The starting design was a nanobody modelled against a HEAT repeat-containing protein from Pseudomonas, lying across several target helices and the N-terminal loop. All structures and binding effects described here were inferred by computation, not observed.

Target sequence: MMNYQAPQPYNKRALEKAFASRDVKSICEALVSVALNDPDWRWAQSKCLEFLRNESPDVRGLAATCLGHIARIHRQLDKEKVLIALREHLDDNIISGQIADALDDIDMFLR

Starting nanobody: QVQLQESGGGLVQPGGSLRLSCAASGFTLSSFIMSWVRQAPGEGREWVSDIYFFVSITFYADSVKGRFTIARDNVKNTLYLLMDSLKSDDTAVYYCARRRSLAPDDLEAYRHWGQGTQVTVSS

Predicted complex (target, then binder):
Amino acid sequence: MMNYQAPQPYNKRALEKAFASRDVKSICEALVSVALNDPDWRWAQSKCLEFLRNESPDVRGLAATCLGHIARIHRQLDKEKVLIALREHLDDNIISGQIADALDDIDMFLR
Amino acid sequence: QVQLQESGGGLVQPGGSLRLSCAASGFTLSSFIMSWVRQAPGEGREWVSDIYFFVSITFYADSVKGRFTIARDNVKNTLYLLMDSLKSDDTAVYYCARRRSLAPDDLEAYRHWGQGTQVTVSS
């Protein structure tokens, strides 16, 4: 059996501190943690949507990837809202791969 | 054209070390999740390690934790797997692959595969 392990979950307080920081690595680690581990998909979705507009392309790309994670793990998100947000970035050449992957995940898991 | 080419495999003694390389062309590794996956003779594929290349977040299968290290070189557009303390159970063809967001054991998780490089651990 494949033995995949996600990073250890942050507690909610630690996640909020990381999201309030200006440190790209901290934000990205928090995004991955919330998307993979947090049972509250609505909160995870809201953070990914917020950071999809971040000035750093690393943060934006990861936020898009994490929306795909939420679709895969929870088989639920605000599909129409998320699709609109992702499609706003179709011309973003830096993160186009992550946008395409997220759109494919949503199509696959949220039929 | 997206291509992945693995190298660095070979025959080693138990306890030995190897470094595998995966050279990417046709895309930039920094935008993707990259994986090492292995397949022993007559067995299915076994996920080994992931890297979220753009942020250097890494994950390992329990069978290799503490012995294997996934690494990247953005300048060379190359992924590495540093293997230490090799055991006979590590004998397999090792592939690098570009992974989508899907679970590592899902065939749909991997869009592009290399040709593989053989690692043989034998006394």

Numbering ran sequentially along each chain, without an antibody scheme. The binder's CDR1 met target Gly97 and Gln98, while CDR2 covered target Cys28, Val32 and Leu62. CDR3 faced target Arg72, Asp104 and Asp105, and binder Trp47, Phe59 and Pro104 surrounded target Tyr4. This design was the first reference, meaning the best design so far.

The first variant had arginine in place of Ser30, which had no steady partner, and phenylalanine in place of Leu102, which touched target Met108 and Phe109. It scored far above the start and became the reference. Arg30 formed a salt bridge with target Asp58, Phe102 settled against target Tyr4 and Leu36, and binder Arg98 paired with target Asp101. Charge pairing and aromatic packing could both have contributed.

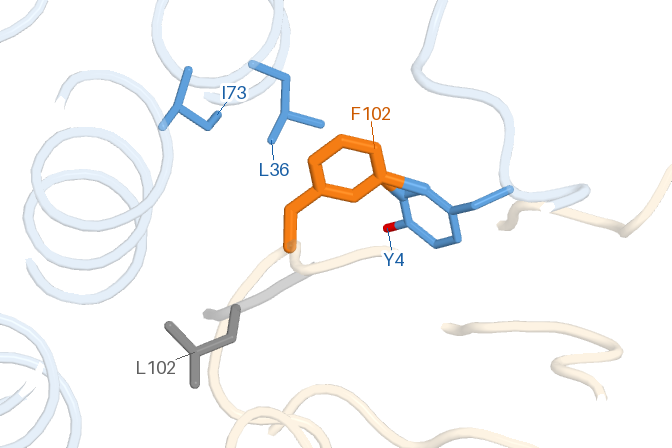
Phenylalanine (orange) in place of Leu102 (gray, overlaid on the new pose), with target Tyr4, Leu36 and Ile73 (blue). Each close-up shows one of several predicted models, with close polar atoms joined by dashes; the text counts only contacts that most of the models share.

Next came isoleucine in place of both Tyr52 and Val55, with aspartate in place of Ser101. Tyr52 had contacted target Val32, Leu62 and His69, Val55 target Cys28, and Ser101 target Arg72. The predicted effect was strongly positive, and all three replacements entered the reference. Ile52 retained target Val32, Ile55 added target Lys25, and binder Asp101 formed a salt bridge with target Arg72. That bridge may have outweighed repulsion from nearby target Asp105, although no replacement was isolated.

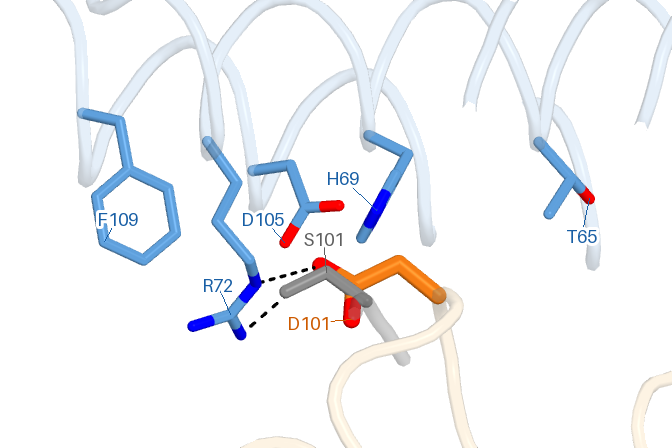
Aspartate in place of Ser101, with target His69, Arg72 and Asp105.

Tyrosine in place of Arg99 was combined with leucine in place of Phe102. Arg99 had hydrogen-bonded to target Tyr4, while Phe102 lay among target Tyr4, Val32, Leu36 and His69, its backbone bonded to the histidine. The design scored far below the reference. It could not be placed reliably on the target, leaving the cause unresolved.

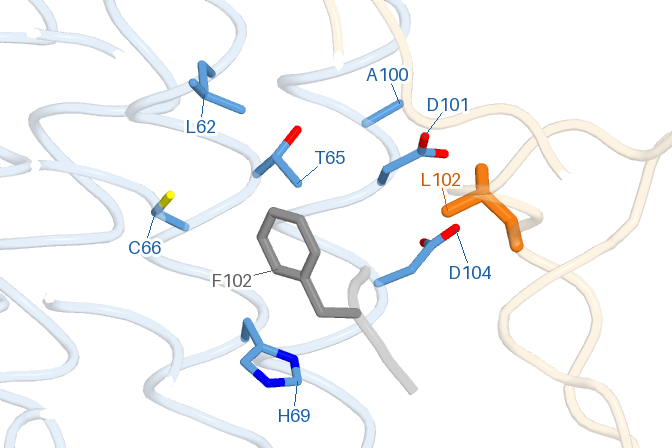
Leucine in place of Phe102, overlaid on the earlier pose, with target Thr65, Cys66 and His69.

Glycine in place of Ser31 removed a side chain from a residue that touched target Asp58 and hydrogen-bonded to target Gln98. The replacement was predicted to be neutral and was not kept. Gly31 preserved the backbone bond to target Gln98, suggesting that the serine hydroxyl was dispensable.

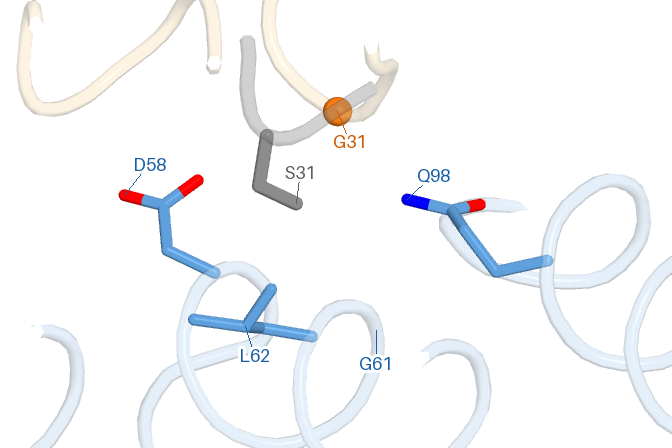
Glycine in place of Ser31, with target Asp58 and Gln98.

Another design carried leucine in place of Phe54, valine in place of Ile55 and proline in place of Phe102. Phe54 had rested on target Val24 and Asp58, Ile55 on target Lys25 and Cys28, and Phe102 in its site beside target His69. This was expected to be a much weaker binder, and no dependable pose emerged. Proline lacks both an aromatic ring and a backbone NH, which might have mattered, but its effect was not separable.

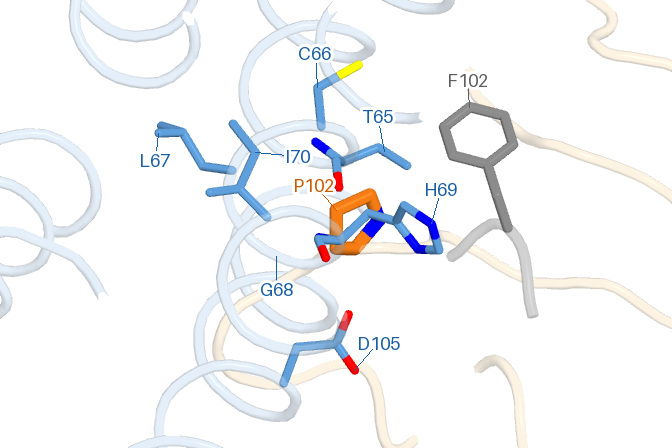
Proline in place of Phe102, overlaid on the earlier pose, with target Thr65, Cys66 and His69.

Leucine in place of Phe54 was then joined by threonine in place of Phe102 and serine in place of binder Asp105. The phenylalanines had the contacts just described, and the aspartate touched target Met2. The predicted effect was strongly negative. The binding geometry was uncertain, though a small polar threonine would plausibly fill the Phe102 site poorly.

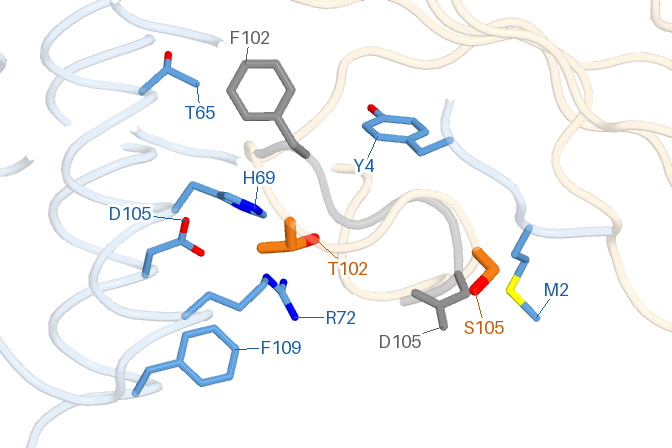
Threonine in place of Phe102 and serine in place of binder Asp105, overlaid on the earlier pose, with target Met2, Tyr4 and His69.

Histidine in place of Phe32 came with leucine in place of Ile55. The phenylalanine had covered target Gly97 and Gln98, and the isoleucine target Lys25 and Cys28. Together they were predicted to be highly deleterious. The pose shifted, His32 only grazed target Asp101, and Leu55 kept target Cys28 alone. Poorer packing in either loop could have unsettled the fit.

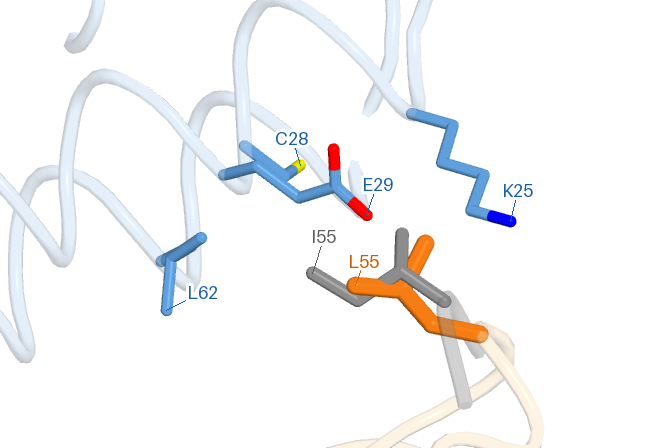
Leucine in place of Ile55, with target Lys25, Cys28 and Glu29.

In CDR3, serine in place of both Arg100 and Asp101 accompanied leucine in place of Phe102. The charged pair had formed salt bridges with target Asp105 and Arg72, respectively, and the ring had reached target Tyr4, Val32, Leu36 and His69. The result scored far below the reference. Ser100 hydrogen-bonded to target Asp105, Ser101 made only glancing contacts, and Leu102 retained just target Leu36 and His69. A new bridge from binder Arg111 to target Asp105 apparently could not compensate.

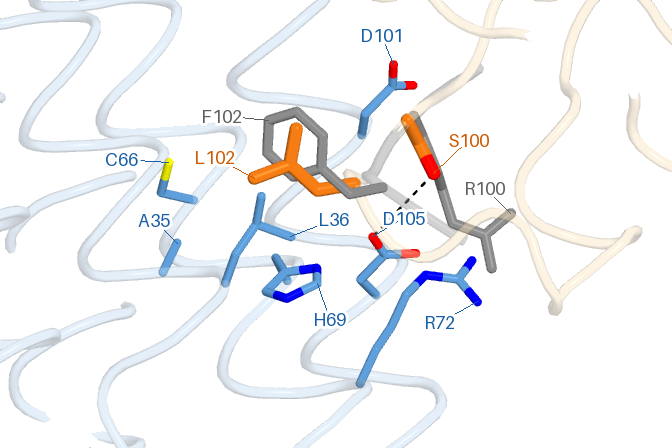
Leucine in place of Phe102 and serine in place of Arg100, with target Leu36, His69 and Asp105.

Leucine in place of Phe59 altered a residue lying along target Tyr4, Gln5, Ala6 and Pro7. A much weaker binder was expected, and the model found no convincing pose. The broad ring probably supported the target's N-terminal loop in a way leucine could not.

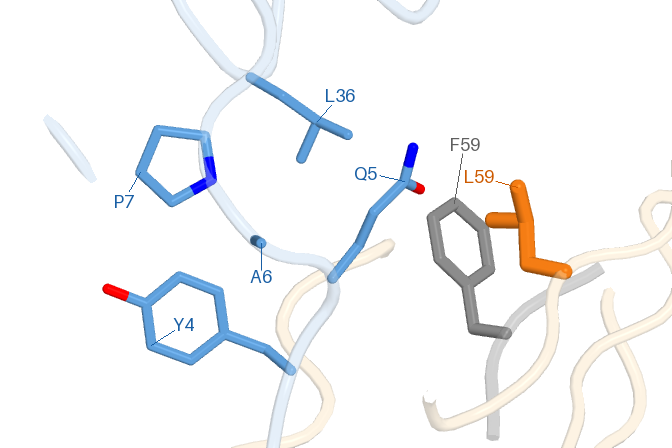
Leucine in place of Phe59, with target Tyr4, Gln5, Ala6 and Pro7.

Isoleucine in place of Pro104 changed another neighbour of target Tyr4. The predicted effect was large and negative. Ile104 still touched that tyrosine, but packing was lost between binder Arg100 and target Asp105, and between binder Asp101 and target Arg72. Proline's rigidity may have held CDR3 in shape.

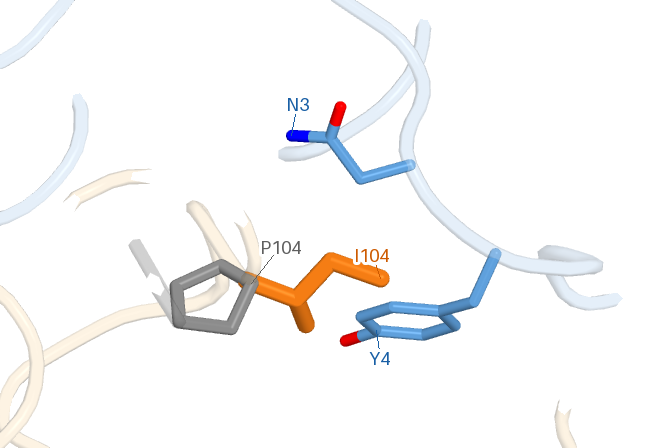
Isoleucine in place of Pro104, with target Asn3 and Tyr4.

The following design had tyrosine in place of Phe54, which touched target Val24 and Asp58, and isoleucine in place of binder Asp105, which touched target Met2. It scored far below the reference. Without a trustworthy pose, contacts could not show whether the added hydroxyl or the lost carboxylate mattered.

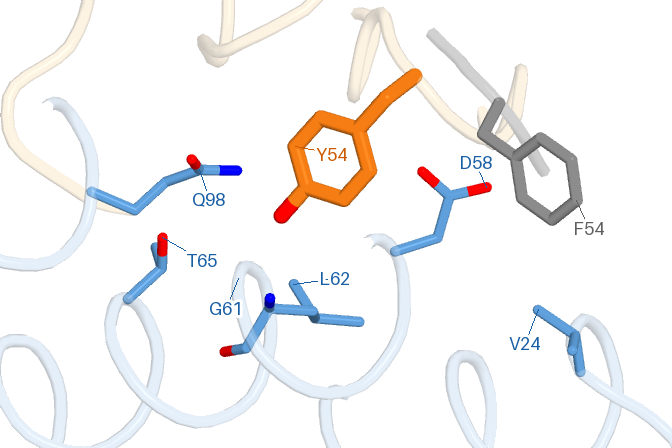
Tyrosine in place of Phe54, with target Val24, Asp58 and Leu62.

Serine in place of Arg100 was paired with leucine in place of Ala103. Arg100 had lain against target Asp101 and bridged to target Asp105, while Ala103 touched target Arg72. The pair was predicted to be strongly deleterious. Leu103 added target His69 and Ile73, but Ser100 kept only target Asp101. The lost salt bridge, the extra bulk or both may have been responsible.

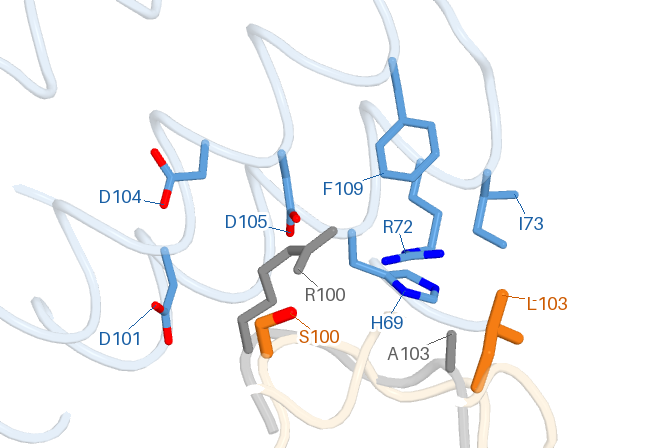
Serine in place of Arg100 and leucine in place of Ala103, with target Arg72, Ile73 and Asp105.

Asparagine in place of Ser31, tyrosine in place of Phe32 and threonine in place of binder Asp101 were tried together. The first two positions had engaged target Gln98, and the aspartate had paired with target Arg72. This design was expected to be a far weaker binder. Asn31 bonded to the backbone of target Ile94, Tyr32 merely brushed the surface, and Thr101 bonded to target His69. Looser CDR1 packing and the missing salt bridge were both plausible causes.

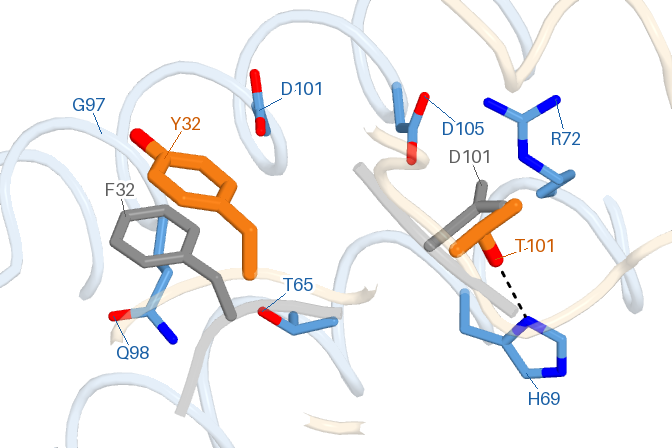
Threonine in place of binder Asp101 and tyrosine in place of Phe32, with target His69, Arg72 and Gln98.

Glycine in place of Asp50 removed a side chain that touched and hydrogen-bonded to target Tyr4. The predicted effect was strongly negative. Gly50 had no lasting contact, and binder Phe32 slipped off target Gln98. The aspartate probably helped position the tyrosine, though glycine's flexibility could also have hurt.

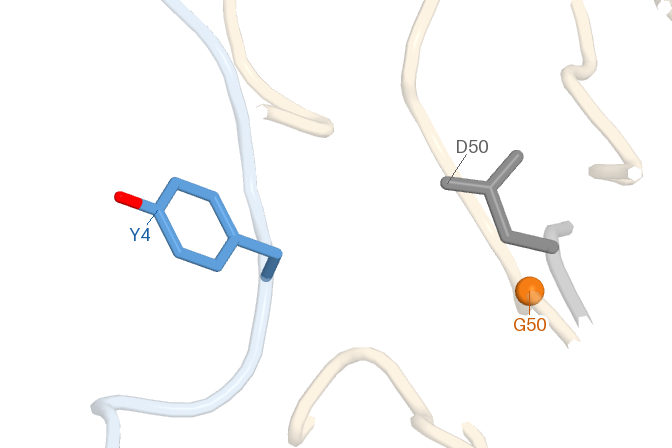
Glycine in place of Asp50, with target Tyr4.

Leucine in place of Phe54, the ring against target Val24 and Asp58, was also tried alone. It scored above the reference and was carried forward. Leu54 itself hardly reached target Asp58, but binder Arg30 gained packing there and binder Arg98 regained a salt bridge to target Asp101. The smaller side chain may have let other residues settle. The two earlier designs containing this replacement therefore probably suffered from their other changes.

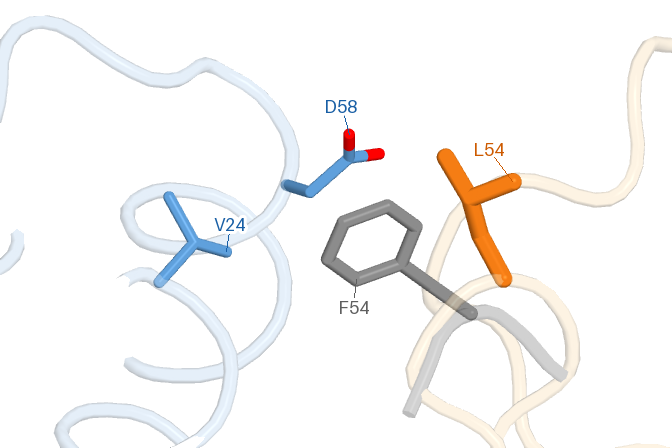
Leucine in place of Phe54, with target Val24 and Asp58.

Tyrosine in place of Arg30 exchanged a residue that touched target Ile94 and formed a salt bridge with target Asp58. The replacement was predicted to be highly deleterious. Tyr30 rested on target Asp58 alone, and binder Ser31 lost its contacts with that aspartate. The position appeared to need arginine's charge or reach.

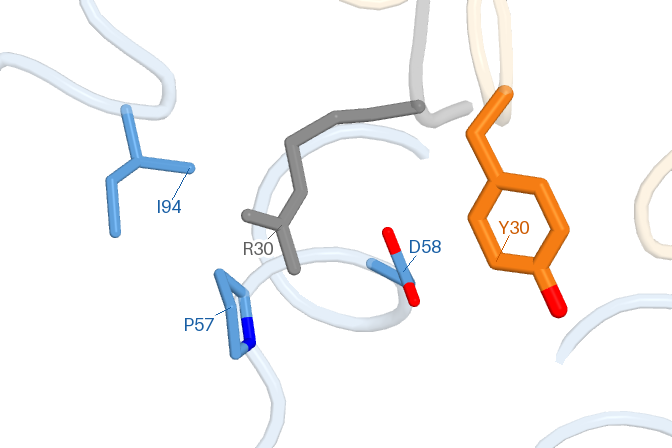
Tyrosine in place of Arg30, with target Pro57, Asp58 and Ile94.

The best design overall carried Arg30, Ile52, Leu54, Ile55, Asp101 and Phe102 as its replacements. It scored far above the start, with a confidently predicted interface.

Final nanobody: QVQLQESGGGLVQPGGSLRLSCAASGFTLRSFIMSWVRQAPGEGREWVSDIIFLISITFYADSVKGRFTIARDNVKNTLYLLMDSLKSDDTAVYYCARRRDFAPDDLEAYRHWGQGTQVTVSS

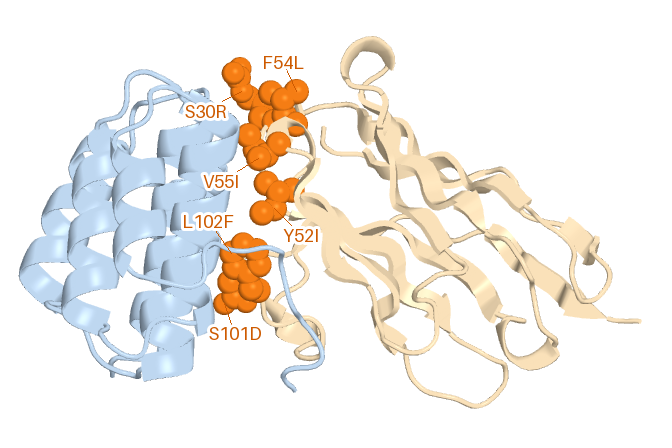
The final complex, with the target pale blue, the binder pale orange and side chains differing from the start as orange spheres.

The predictions favored a binder that enclosed target Tyr4, using aromatic rings at binder positions 47, 59 and 102, proline at 104, and hydrogen bonds from Asp50 and Arg99. They also favored complementary charges: binder Arg30 against target Asp58, binder Arg98, Arg100 and Arg111 against the target's acidic Asp101, Asp104 and Asp105, and binder Asp101 and Asp106 against target Arg72. Leucine was preferred to phenylalanine at binder position 54, while support for Phe32, Ile52 and Ile55, like that for positions 99 to 102, came only from combined replacements. Binder Trp47, Arg98, Asp106 and Arg111 were never varied, and position 31 tolerated glycine. The changes the predictions argued most clearly against were shrinking binder Phe59, removing the Asp50 side chain, giving up the rigidity of Pro104, and trading salt-bridging side chains for neutral ones.